# Minibinder variants against 2'-deoxynucleoside 5'-phosphate N-hydrolase 1

The target is a bacterial 2'-deoxynucleoside 5'-phosphate N-hydrolase 1.

Target sequence: MKIYIAHSRNFDFQKELYNPIKNSPIGKEHTFIFPHEESGESFGSKELFKKGCDLIIAEVSHPSTSLGIELGWADMLNVPIACIYRKNSKISGSLKAVTKTFLEYSDTEDLINKIGEAILKPF

Starting binder sequence: SLDIIEKYYKKYAKYGDDKEEVLGLVFGAAREALDREFGMSDDEETLDKLFSEVVSFVKKNWN

A model of the two together, with the target as the first chain:
């Protein structure tokens, strides 16, 4: 699958999100797109969504305007969205308008398990 | 157009408790909708104008 990782920049996403995925079995079984892996480079997420991204996994523990923009695009382009969030996070209720899939995680191992669950869900 | 902005504001603000995320959702959806209907340029001036219109709408209508 081709999976886009949507998230705000308001946390250490390299350490907490990108690296765990890359080091896991699922990171090797699917094509993950990490939009902010290189600093200073803009990423054309809208064009990717049009070309056939299979799933967006959105880390929504840290709301932001930029995350909202991408999810608004994805909703309009009918790309499946699964939201993942850290235990005890306050997440935006507006996300109920773009997906029914919300998966809470508590630690790094659980994060990978929940991403695996999102991948297995039917579209 | 204001009709499209209002449509997506109503959709995303219904359960919203984060103004910044709702603003982003409305902008992203409205941009795509306008592109489909009228063919929208992604140049900086056009996007800035749309963003300003969305900001104004959200500020005026947020509970």
């Amino acid at each position: 699958m081709k999976i886009y990782i949507a998230h705000s920049r308001n946390f250490d996403f390299q350490k907490e999100l990108y690296n765990p995925i890359k080091n896991s079995p699922i990171g090797k079984e699917h094509t993950f797109i990490f939009p902010h892996e290189e600093s200073g480079e803009s990423f054309g997420s809208k064009e990717l969504f049009k070309k056939g991204c299979d799933l967006i996994i959105a880390e929504v523990s840290h709301p932001s305007t930029s995350l909202g923009i991408e999810l608004g695009w994805a909703d309009m382009l009918n790309v499946p969205i699964a939201c993942i969030y850290r235990k005890n996070s306050k997440i935006s209720g507006s996300l109920k308008a773009v997906t029914k899939t919300f998966l809470e995680y508590s630690d790094t191992e659980d994060l990978i398990n929940k991403i695996g669950e999102a991948i297995l869900k039917p579209f | 157009s204001l009709d499209i902005i209002e449509k997506y504001y109503k959709k995303y603000a219904k359960y919203g408790d984060d103004k910044e995320e709702v603003l982003g959702l409305v902008f992203g959806a409205a941009r795509e909708a306008l592109d489909r209907e009228f063919g929208m340029s992604d140049d900086e001036e056009t996007l800035d104008k749309l963003f300003s219109e969305v900001v104004s709408f959200v500020k005026k209508n947020w509970n």

All structures and binding outcomes here are computed predictions, not measurements.

## Leu23Phe

Problem: The starting binder is our working design. Its Leu23, in helix 2, grazes target Thr65. Would phenylalanine be worth adopting here?

Solution: No, predicted binding declines. The candidate cannot be placed reliably on the target, so its contacts offer no explanation.

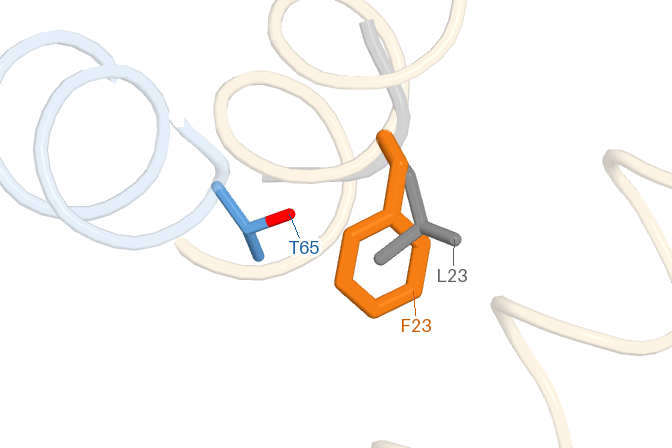
Leu23Phe near target Thr65, with the old side chain gray, the new one orange and target residues blue. In every panel, a dashed line is a polar contact in that particular model; the text counts only contacts that most of the models share.

## Arg36Phe

Problem: Arg36, in binder helix 2, hydrogen-bonds to the backbone of target Met76. Would Arg36Phe bind any differently?

Solution: Essentially no differently, by prediction, so arginine stays. Phenylalanine finds no lasting contact, and binder Gly24 loses its backbone bond to target Ile69. New packing of binder Glu32 against target Lys46 and Trp73 may compensate.

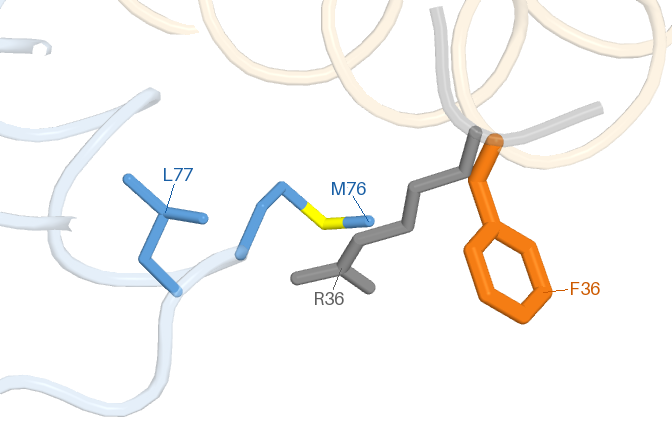
Arg36Phe with target Met76 and Leu77.

## Gly28Val

Problem: Gly28, in binder helix 2, lightly brushes target Ile69, Gly72 and Trp73. In your view, does valine push affinity up or down?

Solution: Down, the prediction says, and glycine stays. No dependable bound arrangement emerges, perhaps because the helix lies too close to the target to admit a branched side chain.

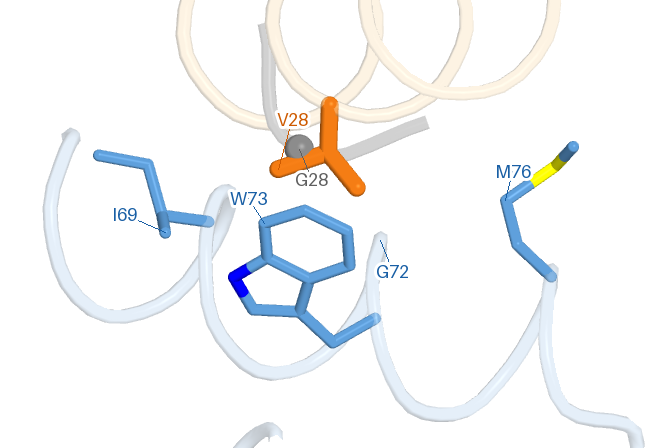
Gly28Val with target Ile69, Gly72, Trp73 and Met76.

## Glu20Thr

Problem: Glu20, in binder helix 2, hydrogen-bonds through its backbone to target Thr65. How would you rate Glu20Thr?

Solution: Most likely neutral for predicted binding, and it is not kept. Threonine rests against target Ser64 and Thr65 without the hydrogen bond, apparently an even trade.

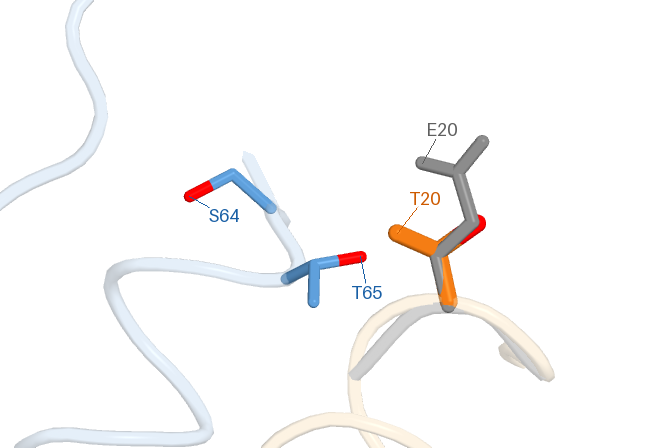
Glu20Thr with target Ser64 and Thr65.

## Leu25Arg

Problem: Leu25, in binder helix 2, sits against target Gly68 and Leu71 and shares a backbone hydrogen bond with that glycine. Does arginine improve binding?

Solution: No, modelled binding worsens, and leucine stays. The complex becomes uncertain, plausibly because a long, charged side chain suits this nonpolar patch poorly.

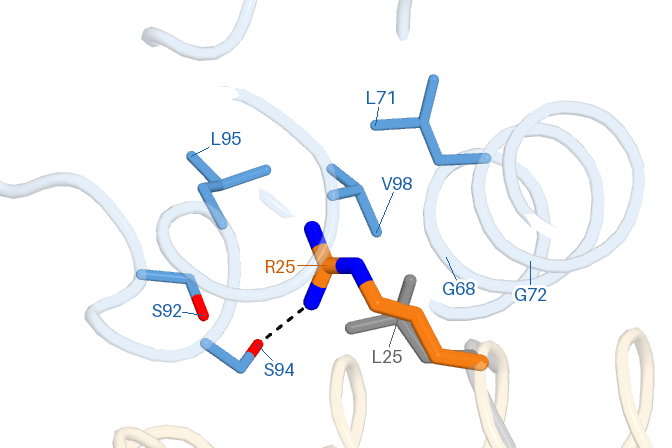
Leu25Arg amid target residues including Gly68, Leu71, Leu95 and Val98.

## Gly16Ser

Problem: The binder's loop residue Gly16 skims target Gly93 and Ser94. Would serine be worth keeping?

Solution: Not especially; predicted binding barely changes, so glycine remains. Serine holds no consistent contact. Binder Asp17 now leans on target Ser92, and binder Glu20 on target Ser64 and Thr65, without evident benefit.

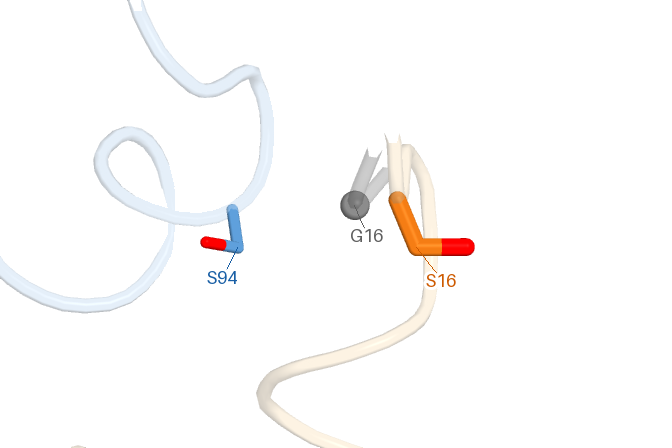
Gly16Ser beside target Ser94.

## Gly28Tyr

Problem: Return to binder Gly28, just within reach of target Ile69, Gly72 and Trp73. Would an aromatic tyrosine make the design bind differently?

Solution: Yes, more weakly in the prediction, so we keep glycine. As with valine, the binder finds no convincing placement, which suggests that space here is tight.

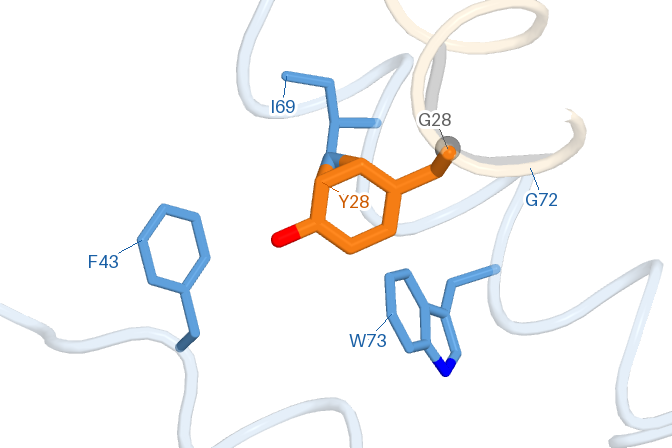
Gly28Tyr with target Phe43, Ile69, Gly72 and Trp73.

## Glu20Asp

Problem: Binder Glu20 has its backbone bond to target Thr65. Aspartate keeps the charge but is one carbon shorter. Do you expect affinity to rise or fall?

Solution: Predicted affinity rises, and Glu20Asp enters the working design. The same backbone bond persists, so the contacts do not explain the gain. Aspartate often stabilizes the start of a helix, which might matter here.

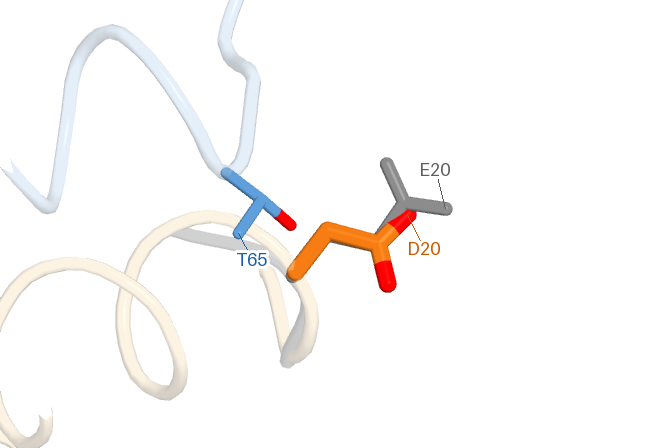
Glu20Asp beside target Thr65.

## Tyr12Phe

Problem: Tyr12, in binder helix 1, hydrogen-bonds to target Asp75 and lies against target Ala97 and Val98. Rate Tyr12Phe, which removes only the hydroxyl.

Solution: Most likely harmful to predicted binding, so tyrosine stays. The bound structure is too uncertain to interpret, but phenylalanine cannot donate the hydrogen bond to target Asp75, a likely cause.

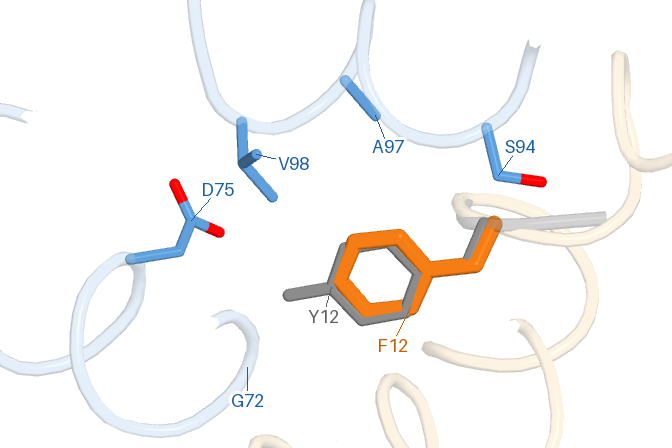
Tyr12Phe near target residues including Asp75, Ala97 and Val98.

## Glu21Leu

Problem: Glu21, in binder helix 2, rests against target Pro63. Does a mutation to leucine improve binding?

Solution: Yes, predicted binding improves greatly, and Leu21 joins Asp20 in the working design. Leucine keeps the proline contact and reaches target Leu67 and Leu95. This nonpolar pocket probably prefers hydrocarbon to a carboxylate, which is costly to strip of water.

Elsewhere, binder Tyr12 adds a backbone hydrogen bond to target Ser94, and binder Leu23 settles against target Thr65. Binder Asp17 trades its bond to the backbone of target Gly93 for a salt bridge with target Lys90.

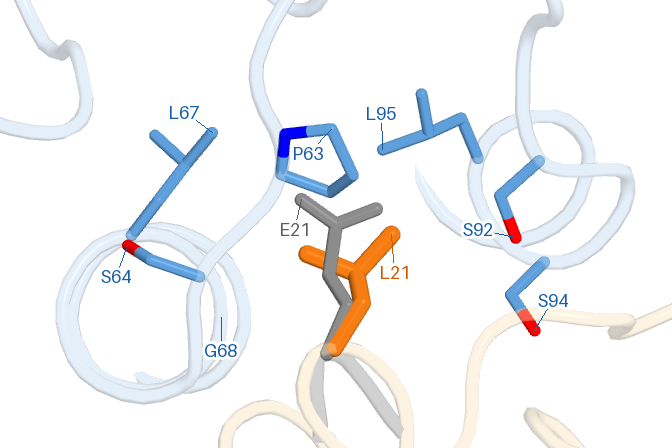
Glu21Leu amid target residues including Pro63, Leu67 and Leu95.

## Leu21Met

Problem: Binder Leu21 now nestles among target Pro63, Leu67 and Leu95. Would the more flexible methionine be worth adopting?

Solution: Not especially; computed binding is about level, and leucine stays. Methionine touches target Pro63, Leu67 and Ser92. Binder Asp17 switches from target Lys90 back to Gly93, and binder Asp35 pairs with target Lys46. Either nonpolar side chain seems to serve.

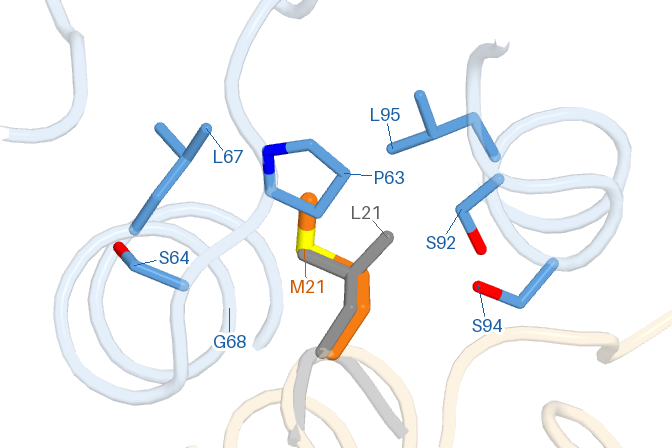
Leu21Met amid target residues including Pro63, Leu67, Ser92 and Leu95.

## Tyr12Asn

Problem: Binder Tyr12 now bonds to target Asp75 and Ser94 and lies against target Ala97 and Val98. Would asparagine, smaller but still polar, bind any differently?

Solution: Yes, far more weakly by prediction, so tyrosine remains. Asparagine merely touches target Ser94, probably being too short to replace either ring or hydroxyl. Among other shifts, binder Asp17 loses its salt bridge to target Lys90.

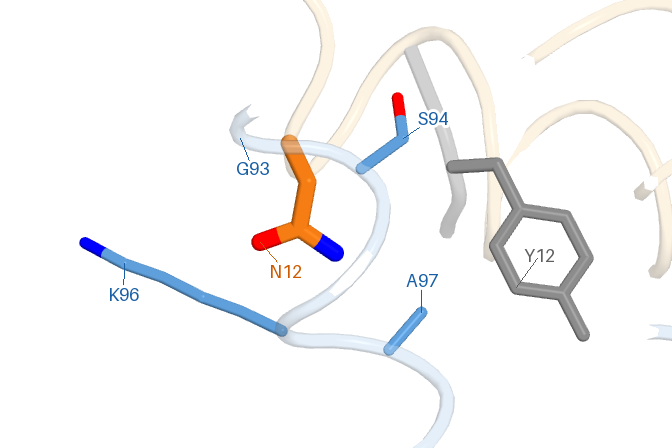
Tyr12Asn, with the old binder laid onto the new pose, near target Gly93, Ser94, Lys96 and Ala97.

## Lys11Arg

Problem: Lys11, in binder helix 1, forms a salt bridge with target Asp75 and touches target Ala97. Which way do you think arginine moves affinity?

Solution: Neither way, it seems from the prediction, and lysine stays. Arginine keeps the salt bridge and hydrogen-bonds to the backbone of target Ala97. The shared positive charge may be what counts.

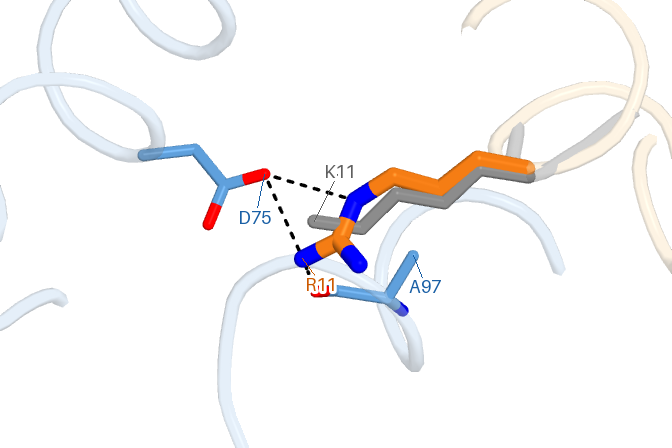
Lys11Arg with target Asp75 and Ala97.

## Leu21Arg

Problem: Consider binder Leu21 again, against target Pro63, Leu67 and Leu95. How do you rate arginine here?

Solution: Most likely very harmful to predicted binding, so leucine stays. Arginine reaches target Leu67, Ser92 and Leu95, but both it and binder Asp18 lose touch with target Pro63. Since glutamate also fares poorly beside leucine and methionine, the pocket appears to disfavor either charge.

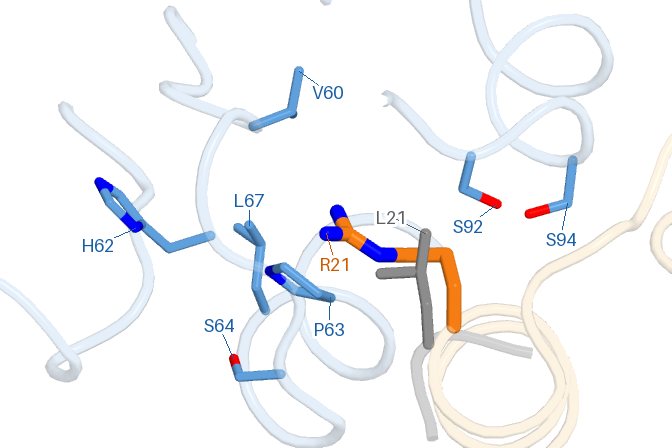
Leu21Arg near target residues including Pro63, Leu67 and Ser92.

## Tyr15Phe

Problem: The binder's loop residue Tyr15 lies against target Gly93. Does phenylalanine improve binding?

Solution: No, it is predicted to be roughly neutral and is not kept. The ring still meets target Gly93, suggesting that this hydroxyl, unlike that of binder Tyr12, is dispensable.

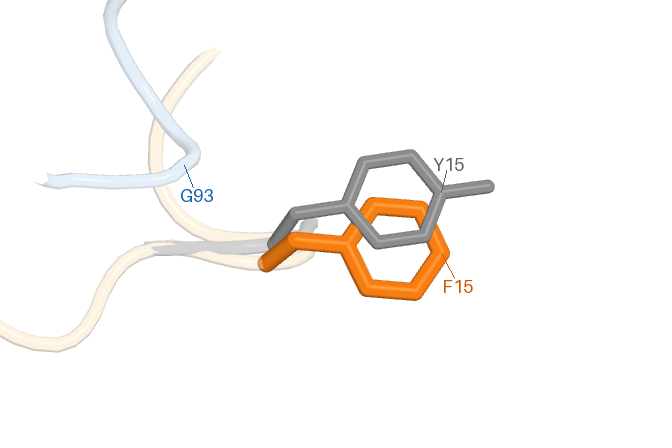
Tyr15Phe beside target Gly93.

## Arg31Ser

Problem: Arg31, in binder helix 2, sits near target Lys46, which is also positive. Would serine be worth keeping?

Solution: Yes, predicted binding improves, and Ser31 enters the working design. Serine hydrogen-bonds to target Trp73, as the backbone of binder Gly28 now does, although binder Leu23 no longer presses on target Thr65. Relief of charge repulsion and the new bonds may both contribute.

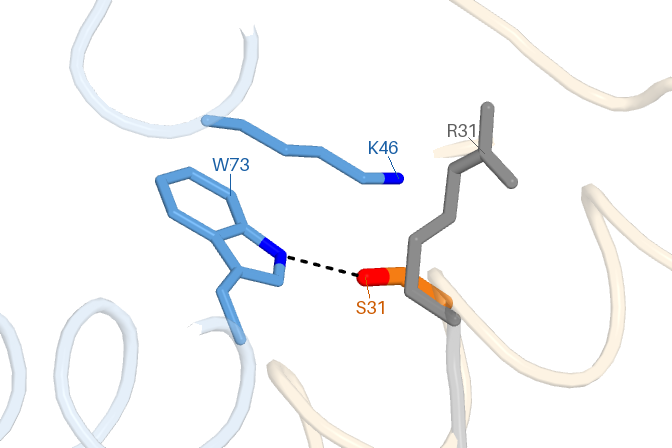
Arg31Ser with target Lys46 and Trp73.

## Tyr15Met

Problem: Binder Tyr15 still rests on target Gly93. Would methionine, with no ring, bind any differently?

Solution: No, expected binding is essentially unchanged, and tyrosine stays. Methionine makes the same contact, so an aromatic ring seems unnecessary here.

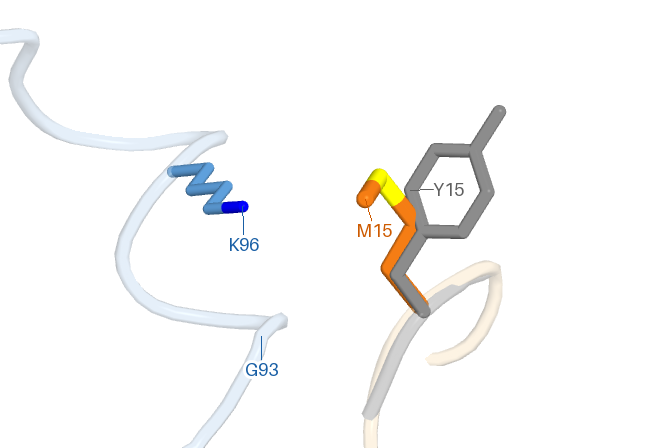
Tyr15Met with target Gly93 and Lys96.

## The final design and what this target wants

The best design overall carries Glu20Asp, Glu21Leu and Arg31Ser. It is predicted to bind far better than the start, with a confidently modelled interface.

Final sequence: SLDIIEKYYKKYAKYGDDKDLVLGLVFGAASEALDREFGMSDDEETLDKLFSEVVSFVKKNWN

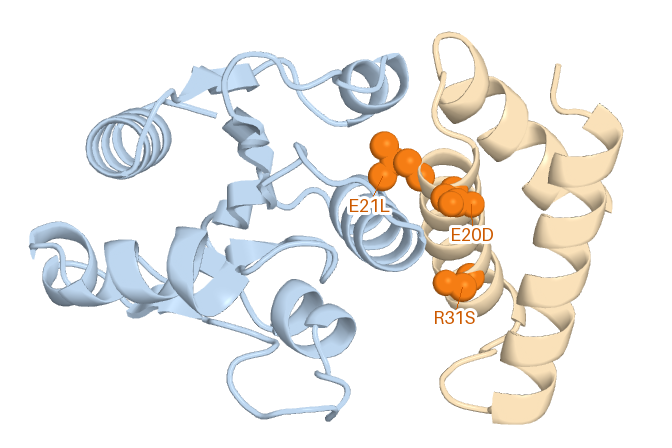
The final complex, with the target pale blue, the binder pale orange and side chains that differ from the start as orange spheres.

The predictions favor a nonpolar core on binder helix 2: leucine or methionine at 21 for the target pocket around Pro63, Leu67 and Leu95, and leucine at 25 against target Gly68 and Leu71. On helix 1 they favor tyrosine at 12, which offers both a ring for target Ala97 and a hydroxyl for target Asp75.

Around that core, they prefer aspartate at binder position 20, glycine at 28 and serine at 31, the last two facing target Trp73. Position 11 accepts lysine or arginine opposite target Asp75, and positions 15, 16 and 36 tolerate the mutations tried.

They argue against charge at binder position 21, arginine at 25, bulk at 28, phenylalanine at 23, trimming Tyr12, and a positive side chain at 31 beside target Lys46.